Biochemist: A binder has to draw a protein surface away from water, covering its greasy side chains without stranding the polar groups among them. Here that surface belongs to a YqcC-like domain-containing protein from Gammaproteobacteria.

The target sequence is: MSTKHQQLPLLLNALTTALRASNLWQIEQPSTSALASRQPFCIDTLSFAQWLQFIFIEKMQEMLKKNLALPTQISLCPMAEEAFKEKGNTAAELINVIADIDELLSGKREQHLYVR

The starting design, an 81-residue minibinder, is: METEEEVERLIKIIVKAFKAFRELDNYLNGSDGNENGEGKDDEDEDYYRFLPRIVKRFFKPSRGPKVPEDFIRLFKKFLKE

Computed backbone of the complex, before any changes:
Amino acid sequence: MSTKHQQLPLLLNALTTALRASNLWQIEQPSTSALASRQPFCIDTLSFAQWLQFIFIEKMQEMLKKNLALPTQISLCPMAEEAFKEKGNTAAELINVIADIDELLSGKREQHLYVR
Amino acid sequence: METEEEVERLIKIIVKAFKAFRELDNYLNGSDGNENGEGKDDEDEDYYRFLPRIVKRFFKPSRGPKVPEDFIRLFKKFLKE
């Protein structure tokens, strides 16, 4: 079990918490067709926050459960900074958690807002 | 978000994100999808050189020196909370 496999569950839990704290966690699941979009990121049917909640977290948890190799080329933070820029400081923890995930998985942190 | 500078900034964000997501995108969408073959990739040299090959396969853009407006509109909507 790698350090990534040990740490990612904690960061996914923190991501869930941060999405809820930013009022971006939704109770209602998107339609089955929206979740089955063939476009990258489900870009035609989901927002970035919905993609995080219903696609990214779910797939990462599945990969952890199956003990599969985790992605090593990931950079979510630039998208998060653009997507959540109107939230101001309410999204600060969310941005930091996303940057933590980027750093854990890819070794790189491309963060310009709310740098700790 | 309608200016040329903002469009260029958005393009840089999506190119970086998609290059970084090659492994994850393969997991989420399956390797090669429907066996369409690698020889069917678009070879456009305009703004499409900033887009990962997998994005090009889904949008079928080919408008010379500009990025498909439909993709930019989708990406802007995707990045709204």
């Amino acid at each position: 079990m790698s350090t990534k496999h040990q740490q990612l569950p904690l960061l996914l839990n923190a991501l869930t918490t941060a999405l809820r704290a930013s009022n971006l966690w939704q109770i209602e699941q998107p339609s089955t067709s929206a979740l089955a979009s063939r476009q990258p990121f489900c870009i035609d049917t989901l927002s970035f926050a919905q993609w995080l909640q219903f696609i990214f977290i779910e797939k990462m948890q599945e990969m952890l459960k199956k003990n599969l190799a985790l992605p090593t080329q990931i950079s979510l933070c630039p998208m998060a900074e653009e997507a959540f820029k109107e939230k101001g400081n309410t999204a600060a923890e969310l941005i930091n958690v996303i940057a933590d995930i980027d750093e854990l998985l890819s070794g790189k942190r491309e963060q310009h807002l709310y740098v700790r | 978000m309608e200016t040329e500078e903002e469009v260029e900034r958005l393009i840089k964000i999506i190119v970086k994100a998609f290059k970084a997501f090659r492994e994850l995108d393969n997991y989420l969408n399956g390797s090669d999808g429907n066996e369409n073959g690698e020889g069917k990739d678009d070879e456009d040299e305009d703004y499409y050189r900033f887009l990962p090959r997998i994005v090009k396969r889904f949008f079928k853009p080919s408008r010379g020196p500009k990025v498909p407006e439909d993709f930019i509109r989708l990406f802007k909507k995707f990045l709204k909370e």

Structural biologist: The structures and the effects of each change are all computed, not measured. Each trial modifies the best design so far, the incumbent, and is judged against it.

Biochemist: What does L28W do to affinity?

Structural biologist: Predicted affinity rises greatly, and this becomes the incumbent. The starting design has no reliable placement, whereas Trp28, on the binder's first helix, lies against target Trp51, Ile55, Phe56, Lys59, Met60 and Met63. The broad indole probably fills this largely hydrophobic patch better than leucine can.

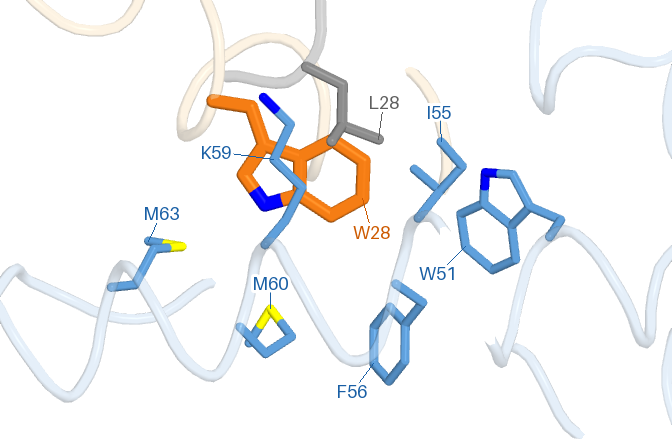
L28W beside target Trp51, Phe56 and Met60, with the old side chain gray, the new one orange and target residues blue. The close-ups each come from a single predicted structure, whose polar contacts are dashed; only those that persist from model to model count as bonds in the text.

Biochemist: Does G33E bind more tightly or more loosely?

Structural biologist: Neither; it is predicted to bind about as well, so the incumbent stays. Neither glycine nor glutamate keeps in touch with the target from this loop position.

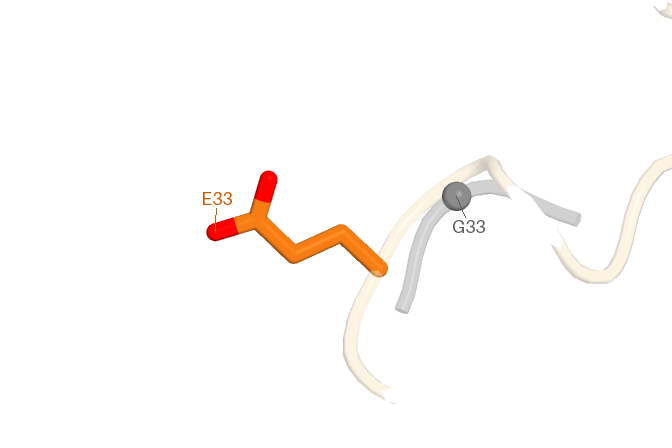
G33E, with the old binder laid onto the new pose and no target residue near enough to draw.

Biochemist: Do W28I and F78L make it stick better?

Structural biologist: No, predicted binding is far worse, and the binder has no settled position. It gives up Trp28 and also Phe78, which sits on the third helix against target Phe41, Ile43, Phe48 and Trp51. Smaller aliphatic groups may underfill these surfaces, but the two changes can't be separated.

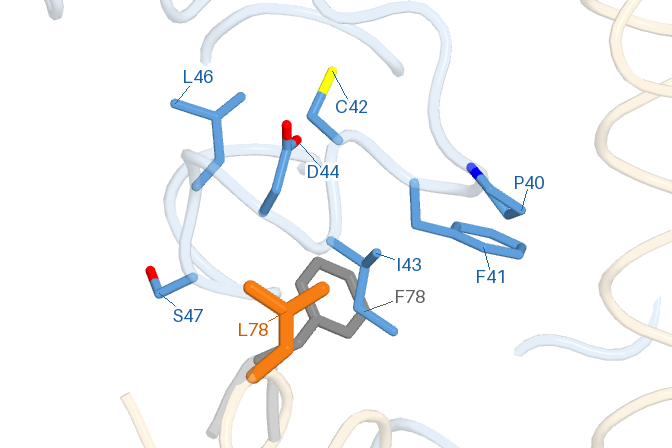
F78L near target Phe41, Ile43, Leu46 and Ser47.

Biochemist: Describe how the Y27S, F78W, L79Q variant binds.

Structural biologist: Far more weakly than the incumbent, by prediction, with no dependable docking. Binder Tyr27 normally covers target Met63 and Pro71, while binder Leu79 meets target Phe48 and Met79. Polar replacements could forfeit that packing, and the larger ring at 78 could crowd its neighbours.

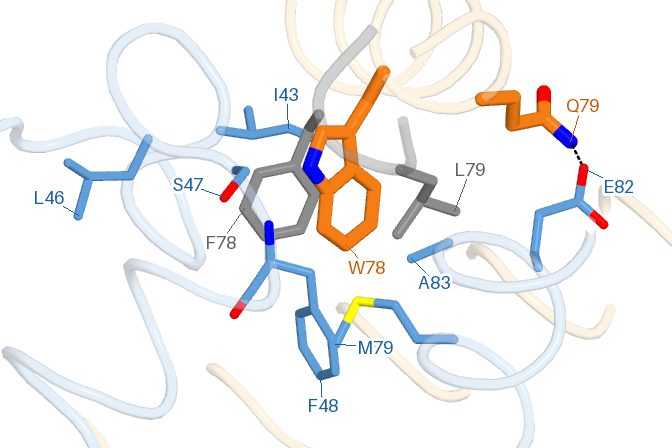
F78W and L79Q near target Ile43, Phe48, Met79 and Glu82.

Biochemist: Is the A17V, E23K version a better binder?

Structural biologist: No, it is predicted to be far poorer, and its placement becomes uncertain. Binder Ala17 tucks against target Phe41 and Met79, where valine may be too bulky. Binder Glu23 hydrogen-bonds to the backbone of target Thr72 and Gln73, and lysine cannot replace it as an acceptor. Either change could be responsible.

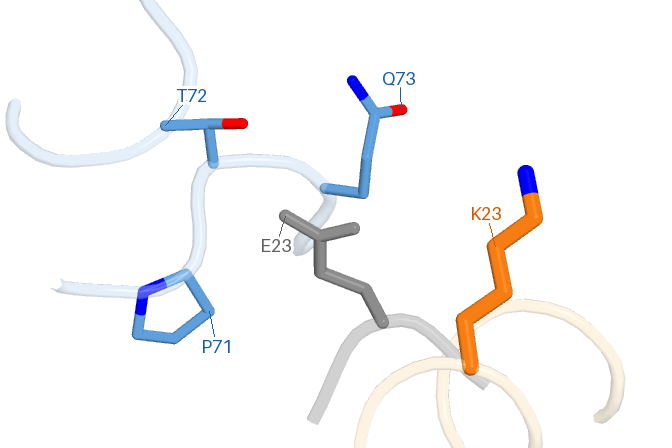
E23K beside target Pro71, Thr72 and Gln73.

Biochemist: Evaluate the effect of R9K.

Structural biologist: Computed affinity falls sharply. Arg9, on the binder's first helix, forms a salt bridge with target Glu82 close to target Lys85; with lysine, no clear binding mode emerges. Since the charge is unchanged, arginine's reach or its forked hydrogen-bonding group probably matters.

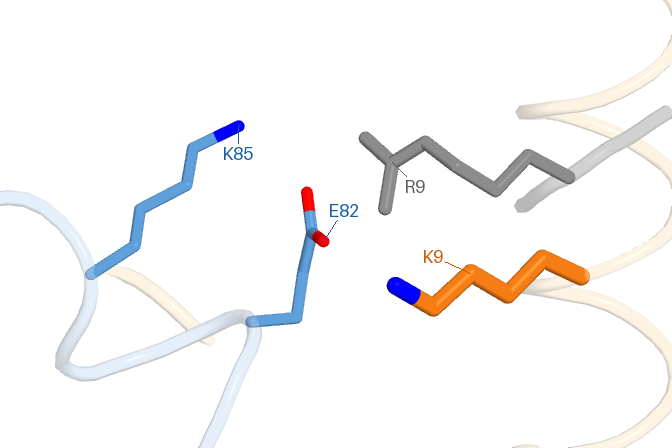
R9K with target Glu82 and Lys85.

Biochemist: Is binding tighter or looser with E23R?

Structural biologist: Looser, in the prediction. Binder Arg23 touches and hydrogen-bonds to target Gln73, but lacks glutamate's contact with target Pro71 and its bonds to the target backbone. That seems a poor exchange at this loop.

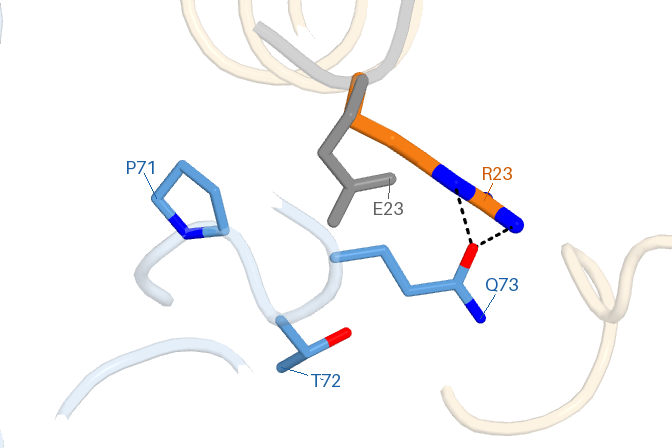
E23R beside target Pro71, Thr72 and Gln73.

Biochemist: Does F78Y improve the grip?

Structural biologist: No, modelled binding worsens. Binder Phe78 has both hydrophobic packing and a backbone hydrogen bond with target Phe48, while Tyr78 holds no lasting contact. The binder shifts, moving its Phe21 from target Pro40 toward target Phe48 and Trp51. The added hydroxyl may be hard to accommodate in the original arrangement.

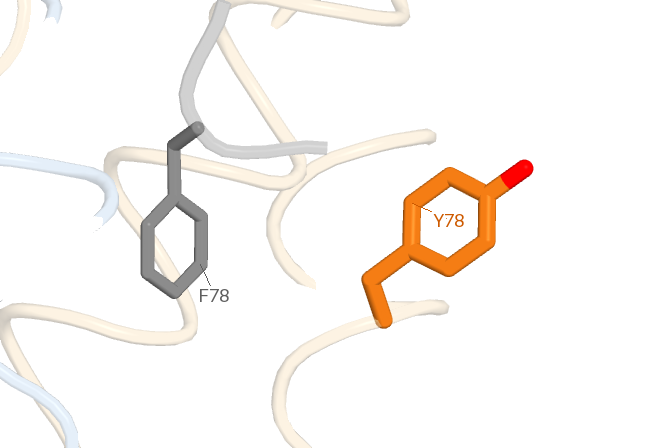
F78Y, with the old binder laid onto the new pose and no target residue within drawing range.

Biochemist: How does L24S compare with the incumbent?

Structural biologist: It is expected to bind more weakly. Binder Leu24 nestles among target Trp51, Phe56, Pro71 and Ile74, whereas serine only grazes target Pro71 and Gln73. Neighbouring binder Glu23 loses its bonds to the target backbone too, suggesting that leucine both fills a hydrophobic hollow and steadies this stretch of helix.

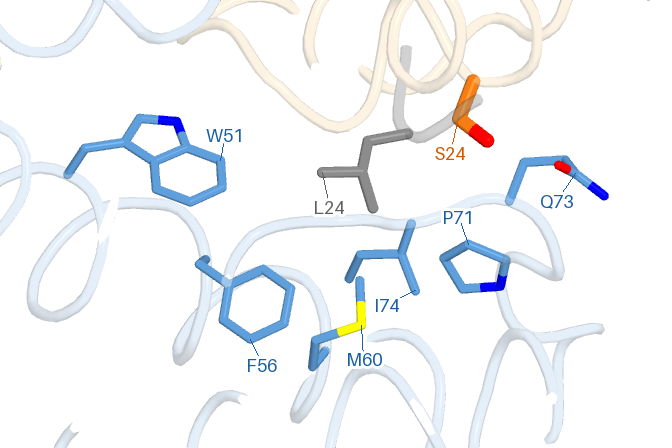
L24S among target Trp51, Phe56, Pro71 and Ile74.

Biochemist: Do E23N, W28D and F78I give a better binder?

Structural biologist: No, a far poorer one by prediction, without a convincing placement. Aspartate brings charge to the greasy patch that binder Trp28 covers, asparagine shortens the reach toward the target loop, and isoleucine removes a packed ring. Their separate costs are unknown.

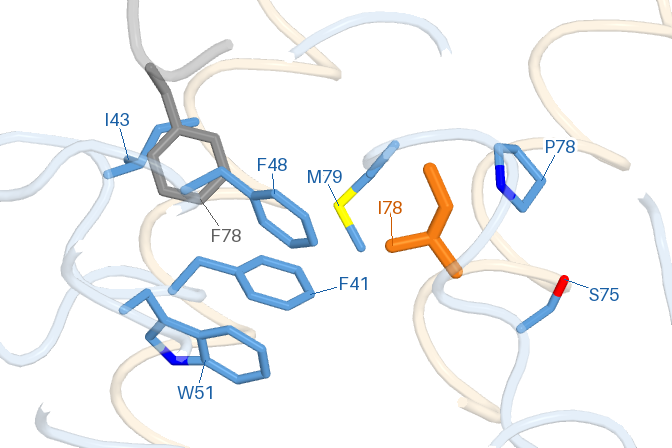
F78I, with the variant laid onto the earlier design's pose, near target Phe41, Ile43, Phe48 and Trp51.

Biochemist: What is the effect of F21W on affinity?

Structural biologist: Predicted affinity increases, and Trp21 joins Trp28 in the incumbent. Both the old and new rings rest on target Pro40 and Phe41, but the binder repositions. On its second helix, Phe50 reaches target Pro40 and Ile43, and binder Arg53 also reaches Ile43. On its third, Phe75 and Phe78 leave target Ile43 and Phe41, respectively. The benefit may come from that rearrangement.

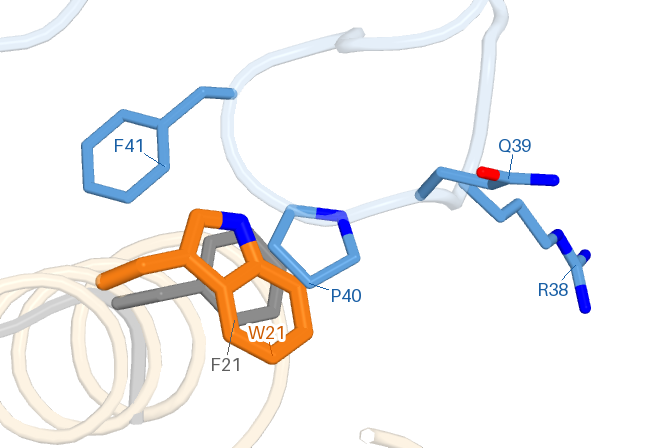
F21W beside target Arg38, Gln39, Pro40 and Phe41.

Biochemist: Does the R9W, E23Q variant hold more tightly or more loosely?

Structural biologist: Much more loosely, as modelled, with no well-defined complex. Tryptophan cannot make binder Arg9's salt bridge to target Glu82, and neutral glutamine may hold the target backbone less well than binder Glu23. This trial doesn't distinguish them.

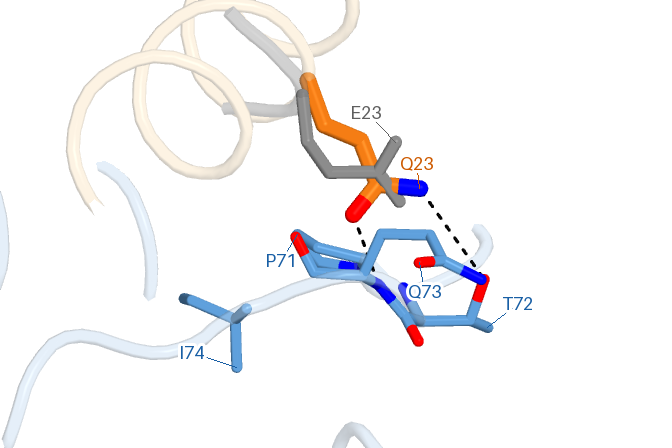
E23Q near target Pro71, Thr72, Gln73 and Ile74.

Biochemist: Does F58Y make the binder stick better?

Structural biologist: No, predicted binding stays roughly where it is, and so does the incumbent. On the binder's second helix, Phe58 leans on target Glu82. Tyrosine instead meets target Met79 and Ala83 and hydrogen-bonds to the backbone of target Phe48. The contacts don't explain why this brings no gain.

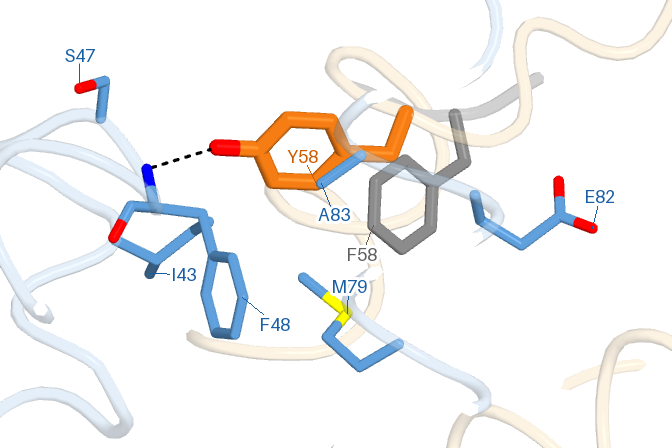
F58Y with target Phe48, Met79, Glu82 and Ala83.

Biochemist: Describe binding with K16N and K60Y.

Structural biologist: It is predicted to be weaker. Binder Lys16 and Lys60 form salt bridges with target Glu110 and Glu86, respectively. Asparagine only brushes the target, and tyrosine finds no regular partner. Lost charge pairing is a plausible cause, though I can't assign it to one position.

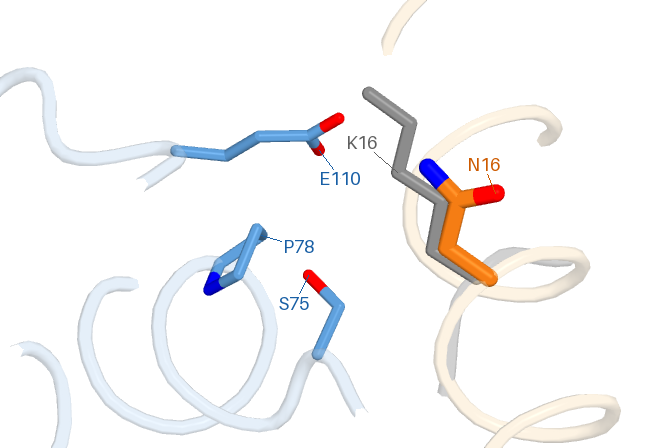
K16N near target Ser75, Pro78 and Glu110.

Biochemist: Is the F18Y version better than the incumbent?

Structural biologist: No, they are predicted to be on par, so the binder keeps Phe18. Either ring lies against target Pro40, and the hydroxyl appears to add little.

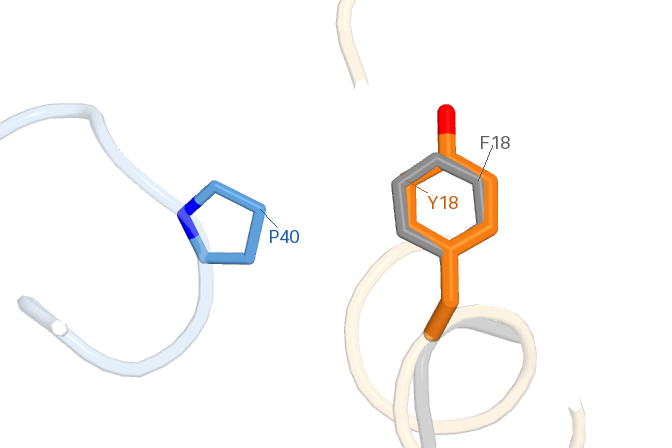
F18Y beside target Pro40.

Biochemist: Evaluate A17Y.

Structural biologist: Computed affinity drops greatly. Tyrosine keeps alanine's contacts with target Phe41 and Met79 and adds target Phe48 and Leu76, but binder Trp28 loses target Met60. A bulky ring here may prop the first helix out of its preferred seat, so touching more residues need not mean fitting better.

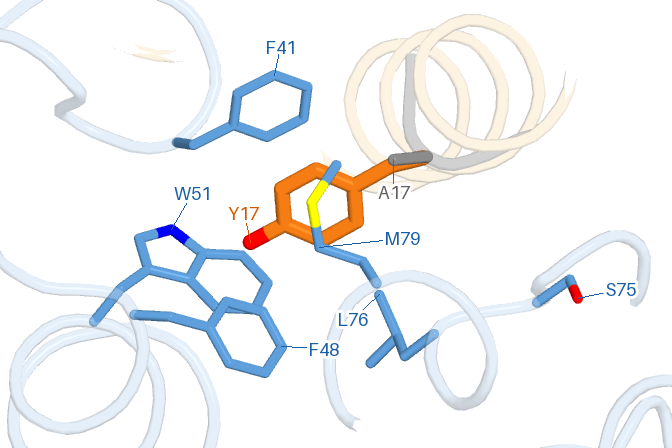
A17Y among target Phe41, Phe48, Leu76 and Met79.

Biochemist: Do L10Q and F58Y together tighten or loosen binding?

Structural biologist: They tighten it, in the prediction, and both enter the incumbent. Binder Leu10 touches target Glu82, whereas glutamine stays clear. Binder Tyr58 again meets target Met79, Ala83 and the Phe48 backbone, and its own backbone now bonds to target Lys85. Binder Ile54 gains target Ile43 and Met79, although binder Lys60 loses its salt bridge. Since F58Y alone makes little difference, L10Q seems to contribute, by itself or in partnership, perhaps by taking a greasy group away from a carboxylate.

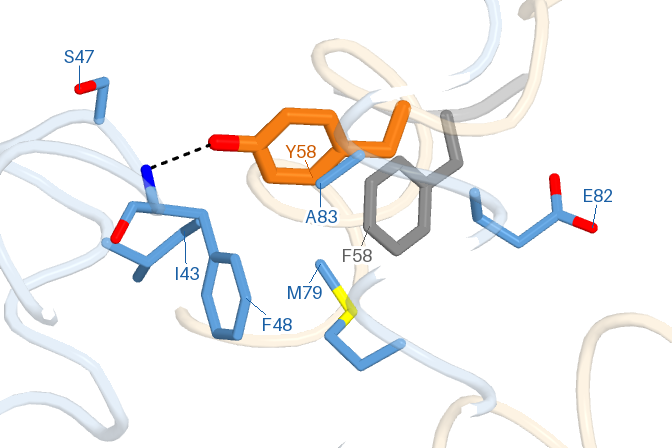
F58Y near target Ile43, Phe48, Met79 and Ala83.

Biochemist: Do E23V, R49L and P52N help it stick?

Structural biologist: Yes, modelled binding improves, and all three are carried forward. Binder Val23 keeps contact with target Ile74 but gives up glutamate's hydrogen bonds. On the binder's second helix, Arg49 only skims target Gln39, its leucine replacement has no persistent contact, and neither residue at 52 has one. The contacts don't account for the gain. Removing proline might ease the helix, or valine might shed water more cheaply, but no change is isolated.

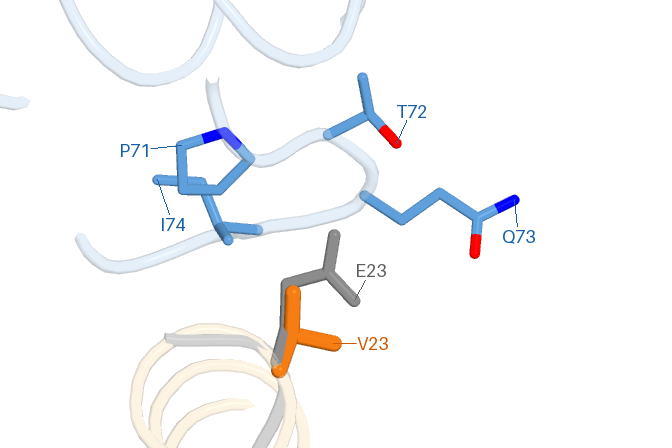
E23V beside target Pro71, Thr72, Gln73 and Ile74.

Biochemist: How does W28M bind compared with the incumbent?

Structural biologist: More weakly, by prediction, so tryptophan stays. Methionine retains target Lys59 and Met60 but loses target Trp51, Ile55, Phe56 and Met63. As with the original leucine, hydrophobicity without the broad ring seems insufficient.

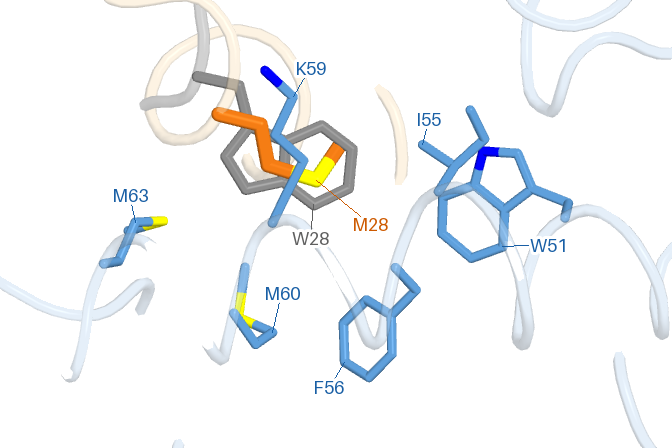
W28M with target Trp51, Ile55, Phe56, Lys59, Met60 and Met63.

Biochemist: Which design comes out best overall?

Structural biologist: The one carrying L10Q, F21W, E23V, W at position 28 from L28W, R49L, P52N and F58Y. It is predicted to bind far better than the start, with a confidently modelled interface.

Its sequence is: METEEEVERQIKIIVKAFKAWRVLDNYWNGSDGNENGEGKDDEDEDYYLFLNRIVKRYFKPSRGPKVPEDFIRLFKKFLKE

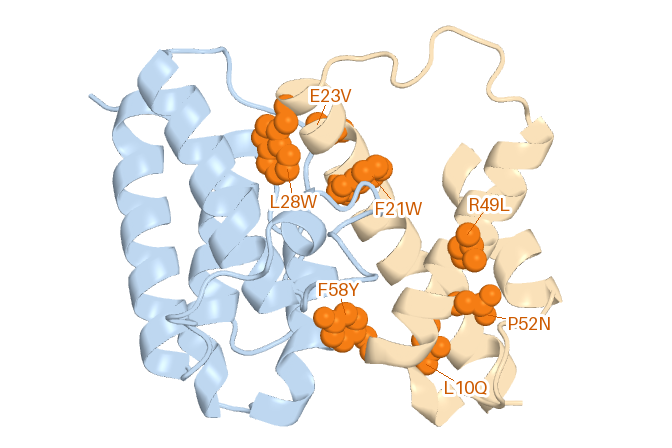
The whole final complex, with the target pale blue, the binder pale orange and side chains that differ from the start as orange spheres.

Biochemist: So what does this target want from a binder?

Structural biologist: The predictions favor a first helix whose hydrophobic side chains are carefully sized. Binder Trp28 covers the patch around target Trp51, Phe56 and Met60, supported by binder Leu24 and Tyr27. Binder Trp21 suits target Pro40 and Phe41, while position 17 does better as a small alanine. At the acidic edge, they favor binder Arg9 against target Glu82 and, less certainly, binder Lys16 against target Glu110.

The second helix supplies Ile54 and Tyr58 against target Ile43 and Met79, with hydrogen bonds from binder Arg53, Arg57 and Tyr58. Binder Phe78 is sensitive to change early on, but isn't among the final contacts. Position 23 can do without its hydrogen bonds, at least as valine alongside the changes at 49 and 52.

In the binder, the predictions disfavor a smaller side chain at 28, serine at 24, a bulky ring at 17, arginine at 23, and even the seemingly mild swap to lysine at 9.